Designing a nanobody against a Bacillales ABM domain protein

The target is an ABM domain-containing protein from Bacillales.

Target sequence: MIIIHAFLKVEPIHRNEFLEQAKKVTMPSQEEEGNISYQFFEDPEQPNEFVFIEKWKDQAAITYHEQTSHFKTFVSNVPGLLREPLHVELFEAAARQ

Starting nanobody, numbered sequentially rather than by an antibody scheme: EVQLVESGGGVVQPGGSLRLSCAASGSTSGIIYMYWYRQAAGIERELIATINFLGFTKYVDSVKGRFTISRDNSENTMYLQMNSLRAEDTGLYYCAADNNGDPDNPDYWGQGTLVTVSS

Modelled complex:
């Protein structure tokens, strides 16, 4: 299992467009066979700071995700909405009982 | 249309360091994959490092631990930090990019920057 945390600091003027793009990528990503979970959250103490928390079965699942139209649309539209570059953390993990 | 321009090549002694840059311009939104290749004289161009939009990297064994690829998506720029350089690292270094993840046939190529490692 691979866990991804993608941190996004959104320019306040772009908040509504960002939320639209984030919602557009979320449901199609959740429908991918290799996706375990895909959600985004906002920091209640830091407005316009978001994290995507994603769980994928393996690297092949992530490679497939990167080829989807919903991922390509996100990559095209979202970087211009941020006040600093996207920050990503990747973990290789197993669930505990 | 995307244009790629490499810079930072030069002459360096064995054990030295260089940092290469690849600046992308034109229709650069949504570049997913970026690559570094090198070509020594009389040898086929070889892929040495890959980075995707999310920052995931791959390296060939000959550079692993010595070279570090990185990218700044807000500047549309990729970097190659080359440490512990050896004579066999001498060659012409190219950047390339695509959206399909096909390193055998990237959509865009730079012109190359020359790296010479000699005493």
């Amino acid at each position: 299992m691979i866990i991804i945390h993608a941190f996004l600091k959104v320019e306040p003027i772009h908040r509504n467009e960002f939320l639209e793009q984030a919602k557009k990528v979320t449901m199609p990503s959740q429908e991918e066979e290799g996706n375990i979970s895909y959600q985004f959250f906002e920091d209640p103490e830091q407005p316009n700071e978001f994290v995507f928390i994603e769980k994928w079965k393996d690297q092949a699942a992530i490679t497939y995700h990167e080829q989807t139209s919903h991922f390509k649309t996100f990559v095209s539209n979202v970087p211009g909405l941020l006040r600093e570059p996207l920050h990503v953390e990747l973990f290789e993990a197993a669930a505990r009982q | 249309e995307v244009q790629l321009v490499e810079s930072g090549g030069g002459v360096v002694q064995p054990g030295g360091s260089l940092r290469l840059s690849c600046a992308a311009s034109g229709s650069t939104s949504g570049i997913i994959y970026m690559y570094w290749y090198r070509q020594a004289a009389g040898i086929e161009r070889e892929l040495i490092a890959t980075i995707n939009f999310l920052g995931f990297t791959k390296y060939v064994d000959s550079v692993k631990g010595r070279f570090t690829i990185s990218r700044d998506n807000s500047e549309n720029t990729m970097y190659l930090q080359m440490n512990s350089l050896r004579a066999e690292d001498t060659g012409l270094y190219y950047c390339a990019a695509d959206n399909n993840g096909d390193p055998d046939n990237p959509d865009y190529w730079g012109q190359g920057t020359l790296v010479t490692v000699s005493s």

All structures here are predicted, and every verdict on binding is computed from them, not measured.

What happens when the binder has methionine in place of Gly30 and histidine in place of Asn52? The candidate ranks worse than the starting design. Originally Gly30, in CDR1, only grazes the target's Val75 and Ser76, while Asn52, in CDR2, hydrogen-bonds to the target's Glu66. The candidate has no reliable pose, and neither change can be blamed alone.

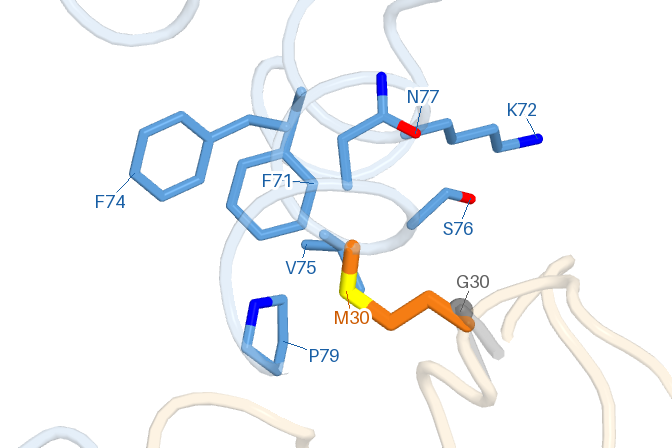
Methionine in place of binder Gly30, laid onto the earlier pose near target Val75 and Ser76, with the old side chain gray, the new one orange and target residues blue. Each close-up shows one of several predicted models, with close polar atoms joined by dashes; the text follows the consensus of the predictions, so the two can differ.

How does the binder fare with serine in place of Tyr33 and valine in place of Phe53? It comes out behind the start in the prediction. Tyr33, in CDR1, hydrogen-bonds to the target's Glu66 and Gln67, and Phe53, in CDR2, rests against the target's Val75, Pro79 and Leu86. The smaller replacements may fall short of these partners, though their placement is uncertain.

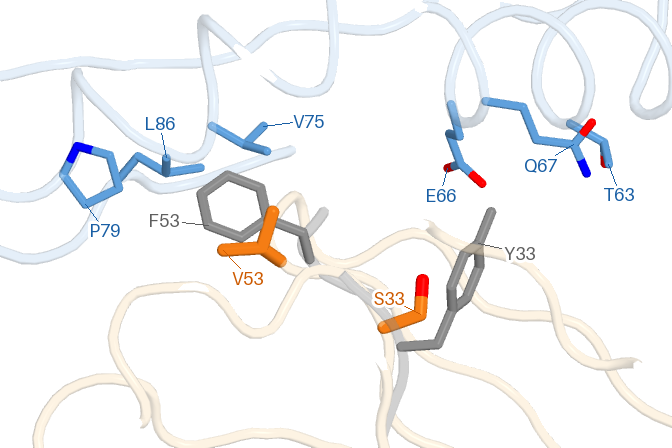
Serine in place of binder Tyr33 and valine in place of Phe53, with target Glu66, Gln67, Val75, Pro79 and Leu86.

What about threonine in place of Gly30 and glycine in place of Ile32, both in CDR1? The pair is expected to hurt. Ile32 lies against Phe71 and Lys72 on a target helix, and glycine has no side chain to offer them. That could matter, but no dependable pose emerges and threonine may share the responsibility.

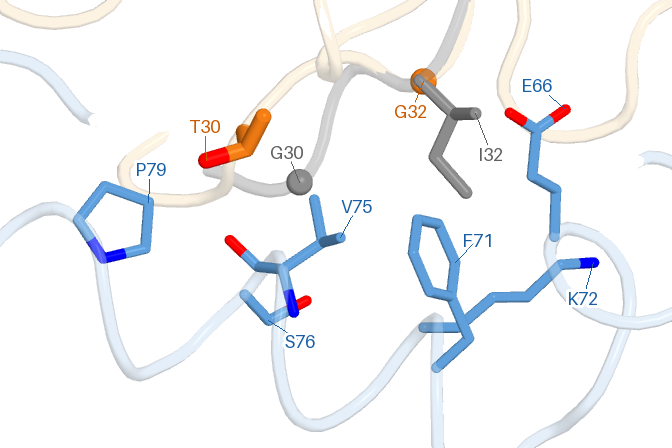
Threonine in place of binder Gly30 and glycine in place of Ile32, laid onto the earlier pose near target Phe71, Lys72 and Val75.

What does arginine in place of the binder's Tyr33 do? It ranks worse, so the starting design remains the current lead. Arginine could in principle pair with the target's Glu66, one of the tyrosine's hydrogen-bond partners, yet the prediction settles on no clear arrangement. A complementary charge is apparently not enough here.

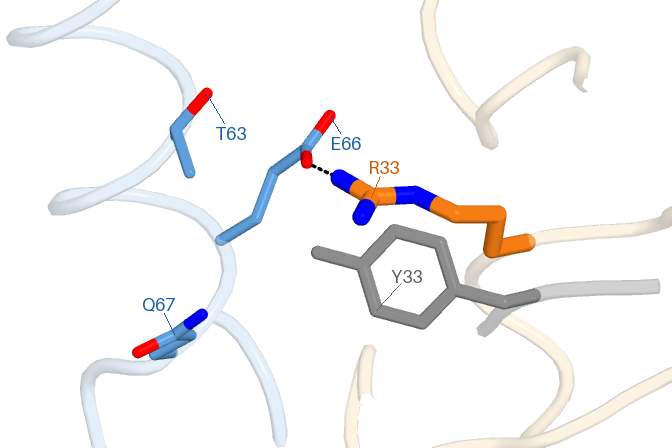
Arginine in place of binder Tyr33, with target Thr63, Glu66 and Gln67.

How does tryptophan in place of the binder's Gly30 compare? This candidate comes out ahead in the prediction and becomes the current lead. Where glycine hardly reached the target, tryptophan nestles against its Phe74, Val75, Val78, Pro79, Leu82 and Leu86, and the backbones of Trp30 and target Val75 share a hydrogen bond. Covering this hydrophobic patch with a broad ring probably explains the gain.

The pose also shifts. Binder Ile32 trades the target's Lys72 for Glu66 and Val75, binder Asn52 presses against Glu66, and binder Phe53 leaves the target's Val75 and Pro79.

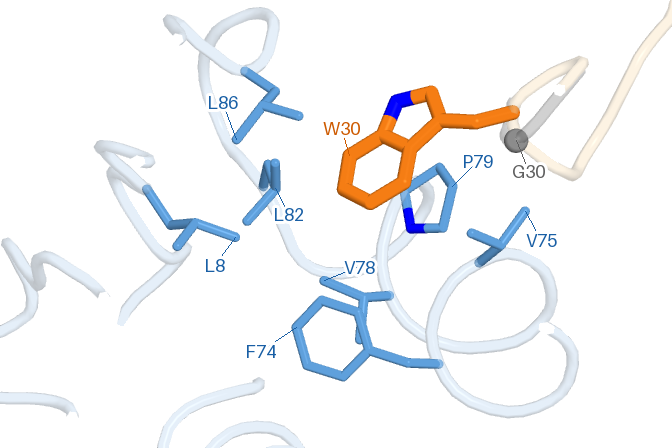
Tryptophan in place of binder Gly30, with the old binder laid onto the new pose near target Phe74, Val75, Val78, Pro79, Leu82 and Leu86.

With Trp30 carried forward, what follows from glutamate in place of the binder's Phe53? The candidate ranks far worse. In the current lead, Phe53 leans on the target's Leu86. Glutamate yields no trustworthy pose, but a negative charge is plausibly a poor substitute for a ring beside a hydrophobic side chain.

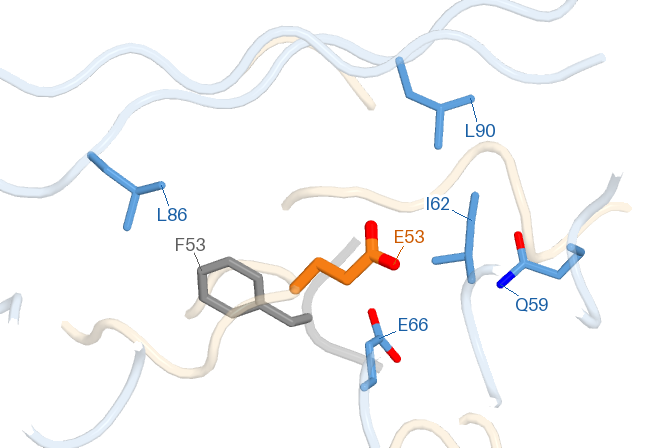
Glutamate in place of binder Phe53, with target Ile62, Glu66, Leu86 and Leu90.

And serine in place of the binder's Asn52? The prediction is about level, and the current lead stays. Serine keeps the hydrogen bond to target Glu66 without asparagine's packing. Binder Phe53 gains contact with target Phe71 and Val75, and the backbone of binder Leu54 bonds to Glu66. Meanwhile binder Ser29 loses target Ser76, and Trp30 loses target Phe74 and its backbone bond to Val75. These gains and losses may cancel.

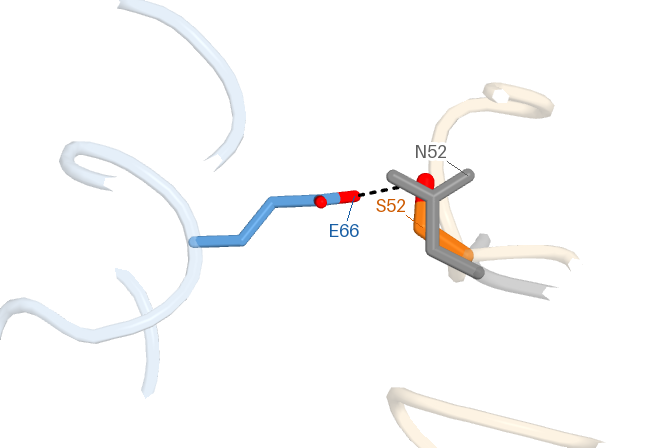
Serine in place of binder Asn52, with target Glu66.

What is the effect of valine in place of the binder's Trp30? It is expected to hurt badly. No reliable pose remains to compare with tryptophan's spread across the target patch around Val78 and Leu82. Valine is hydrophobic too, so size and shape seem to matter as well as greasiness.

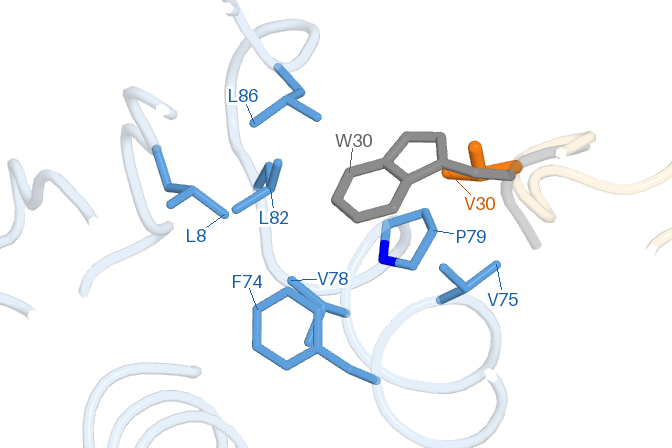
Valine in place of binder Trp30, laid onto the earlier pose near target Phe74, Val78, Leu82 and Leu86.

Where does asparagine in place of the binder's Trp30 land? Far behind the current lead in the prediction. The binder cannot be placed with confidence, but a small polar amide would presumably cover little of the nonpolar surface that tryptophan occupies.

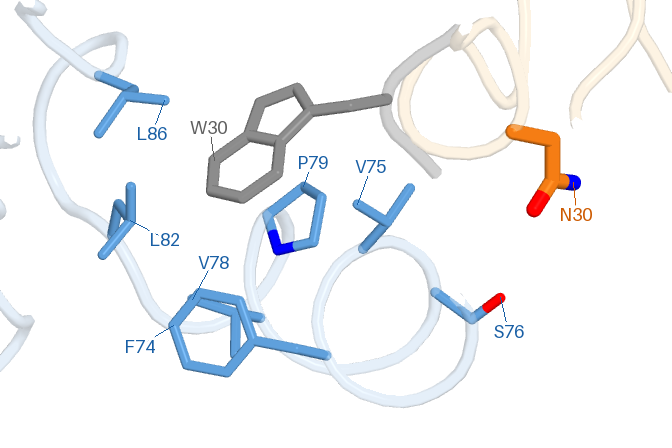
Asparagine in place of binder Trp30, laid onto the earlier pose near target Val75, Val78, Pro79 and Leu82.

What if CDR1 has tyrosine in place of Ile32 and glutamine in place of Tyr33? The candidate ranks far worse. In the current lead, Ile32 fits against the target's Glu66, Phe71 and Val75, while Tyr33 now only brushes the target's Thr63, Glu66 and Gln67. Crowding at position 32 and losing the ring at 33 are both possible causes, and the uncertain pose cannot separate them.

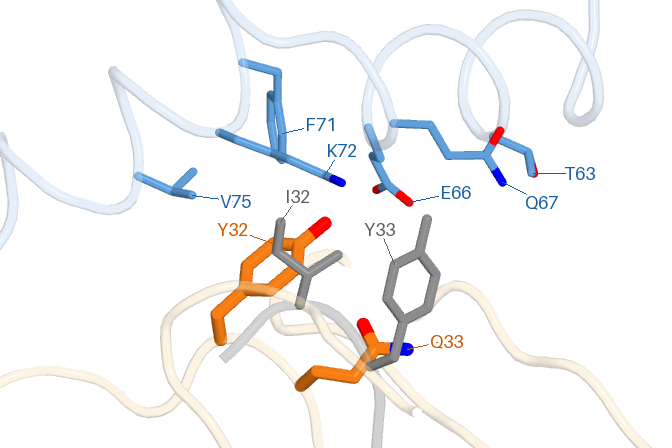
Tyrosine in place of binder Ile32 and glutamine in place of Tyr33, with target Glu66, Gln67, Phe71 and Val75.

How does glycine in place of Asn100, in CDR3, turn out? It comes out far behind in the prediction. Asn100 hydrogen-bonds to the target's Lys72. Glycine removes the polar side chain and may also loosen the loop, though without a credible pose both explanations remain guesses.

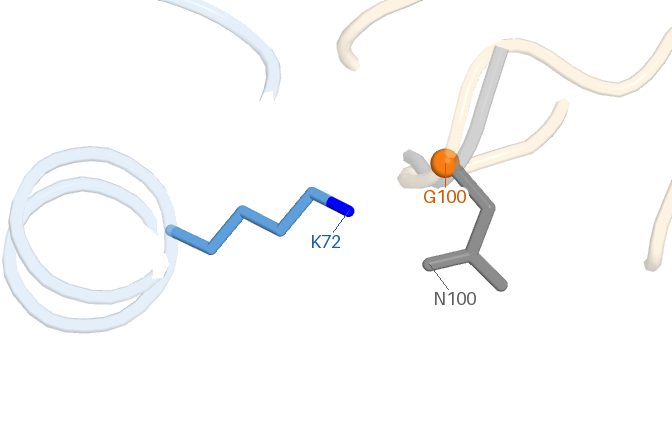
Glycine in place of binder Asn100, laid onto the earlier pose near target Lys72.

What comes of tyrosine in place of Leu54, in CDR2? The candidate ranks far better and takes over as the current lead. Leucine rested only on the target's Leu90. Tyrosine reaches Ile4, Val88 and Leu90 on the target's strands and Ile62, Glu66 and Phe71 on its helices, with a backbone hydrogen bond to Glu66. Binder Phe53 also gains a backbone bond to Glu66 and contact with Phe71. The longer aromatic side chain appears to fill space between strands and helices, helping to seat the loop.

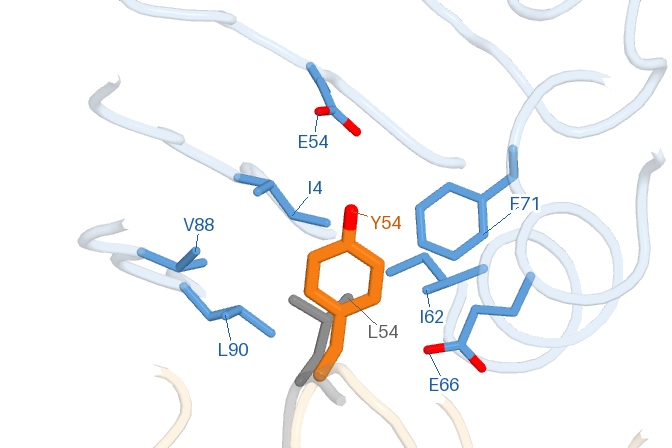
Tyrosine in place of binder Leu54, with target Ile4, Ile62, Glu66, Phe71, Val88 and Leu90.

On a binder carrying Trp30 and Tyr54, what do phenylalanine in place of Tyr33 and serine in place of Asn52 do? Together they are expected to help, and both pass into the current lead. Phe33 sits against the target's Glu66 and Gln67, which tyrosine only skimmed. Ser52 preserves the hydrogen bond to Glu66, and binder Ile32 regains target Lys72. Serine alone was neutral earlier, but that was without Tyr54, so the credit belongs to the pair.

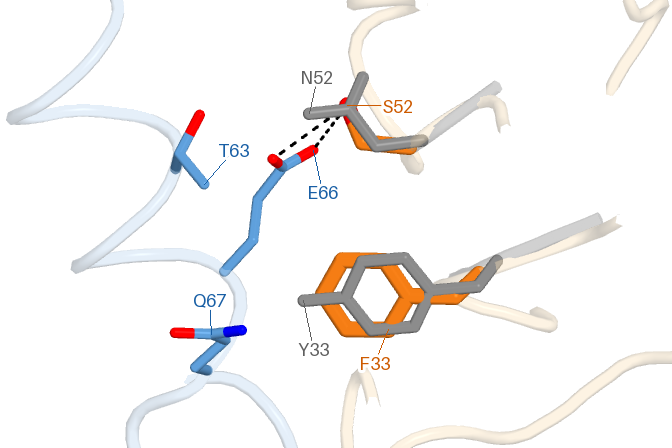
Phenylalanine in place of binder Tyr33 and serine in place of Asn52, with target Thr63, Glu66 and Gln67.

How does asparagine in place of the binder's Trp30 fare in this setting? It ranks worse. Asn30 makes no lasting contact with the target, so tryptophan's packing and backbone bond are gone. Binder Phe33 picks up target Thr63, and binder Phe53 settles against target Glu66 and Val75, while binder Ile32 and Tyr54 lose target Lys72 and Leu90, respectively. The setback is smaller than before, perhaps because the remodelled CDR2 helps hold the pose.

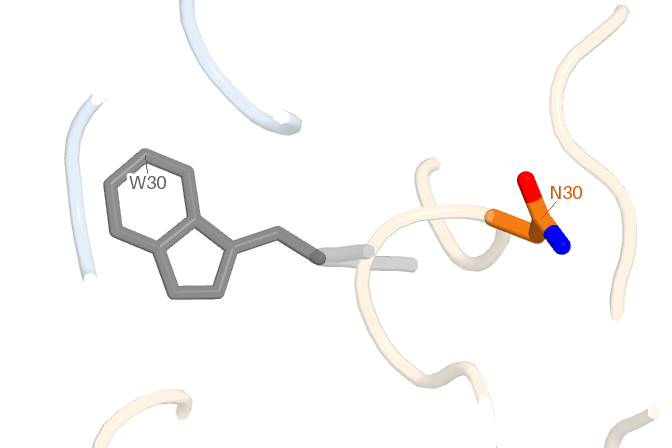
Asparagine in place of binder Trp30, with the old binder laid onto the new pose.

What about glutamate in place of Ser29, in CDR1? It ranks about the same and is not carried forward. Serine lightly touches the target's Val75, Ser76 and Pro79, whereas glutamate lies against Ser76 and hydrogen-bonds to it. The added bond brings no clear predicted benefit, possibly because water competes for such groups at an interface's edge.

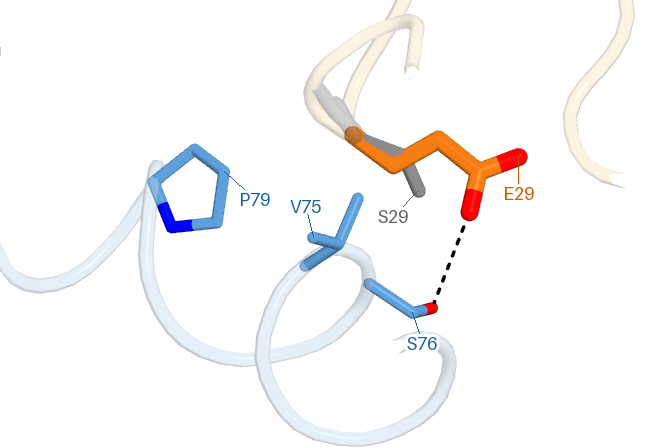
Glutamate in place of binder Ser29, with target Val75, Ser76 and Pro79.

Where does leucine in place of the binder's Phe53 leave the design? It comes out far behind in the prediction. Like phenylalanine, leucine touches the target's Phe71 and Leu86 and makes a backbone hydrogen bond to Glu66. Binder Tyr54 loses target Leu90 but gains a hydrogen bond to target Glu54. These modest differences do not explain so large a drop.

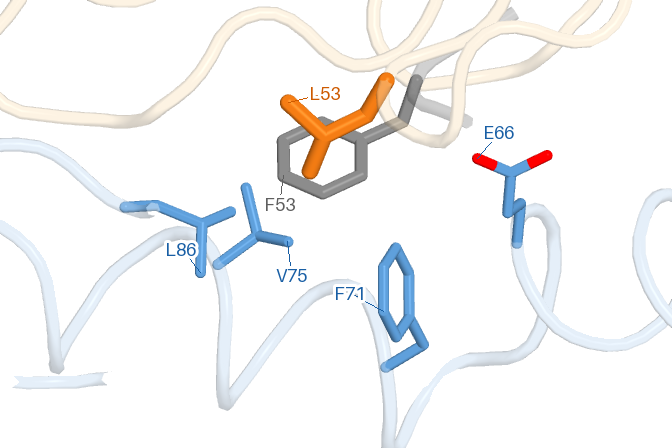
Leucine in place of binder Phe53, with target Glu66, Phe71, Val75 and Leu86.

What happens with alanine in place of the binder's Trp30? The change is expected to hurt. Alanine finds no stable contact on the patch that tryptophan covered. Binder Phe33 adds target Thr63 and binder Phe53 adds packing against target Glu66 and Val75, while binder Tyr54 loses target Leu90. The resemblance to the asparagine candidate suggests that the missing ring matters more than the replacement's polarity.

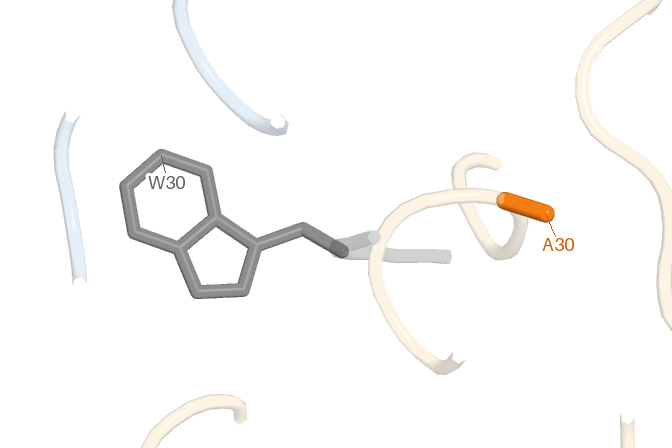
Alanine in place of binder Trp30, with the old binder laid onto the new pose.

The best design overall has tryptophan in place of Gly30, phenylalanine in place of Tyr33, serine in place of Asn52 and tyrosine in place of Leu54. It ranks far better than the start, and its interface is predicted with confidence.

Its sequence is: EVQLVESGGGVVQPGGSLRLSCAASGSTSWIIFMYWYRQAAGIERELIATISFYGFTKYVDSVKGRFTISRDNSENTMYLQMNSLRAEDTGLYYCAADNNGDPDNPDYWGQGTLVTVSS

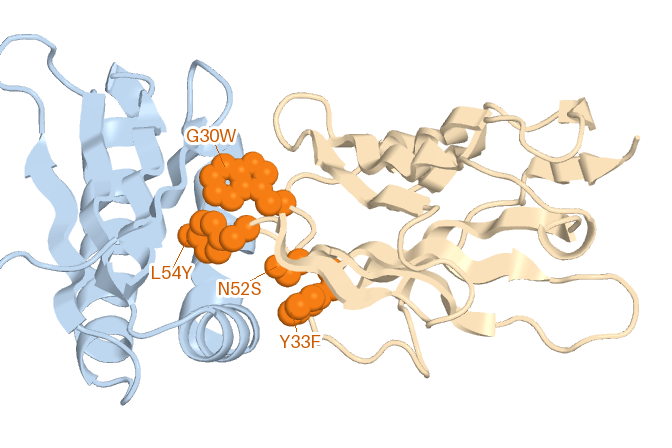
The whole final complex, with the target pale blue, the binder pale orange and the side chains that differ from the start as orange spheres.

Against this target, the predictions favor two large aromatic anchors on the binder. Trp30 covers the hydrophobic patch around the target's Phe74, Val78 and Leu82, and Tyr54 spans the target's strands and helices around Ile4, Ile62 and Phe71. They also favor phenylalanine at binder position 53, where even leucine ranks far worse, and keeping Asn100 as a hydrogen-bond partner for the target's Lys72.

The target's Glu66 is the modelled polar hub, bonding with the CDR2 backbone and with a small polar side chain at binder position 52. Either asparagine or serine serves there, and serine paired with Phe33 ranks best. Binder Ile32 supplies packing against the target's Phe71, Lys72 and Val75, binder Phe56 against its Ile2, Gln59, Ile62 and Leu90, and framework Ser74 against its Pro85, though none of these is tested alone.

The predictions disfavor smaller residues at binder position 30, glutamate or leucine at 53, arginine at 33 and glycine at 100. They reward broad aromatic coverage of the target's nonpolar surfaces more than an extra hydrogen bond from binder position 29.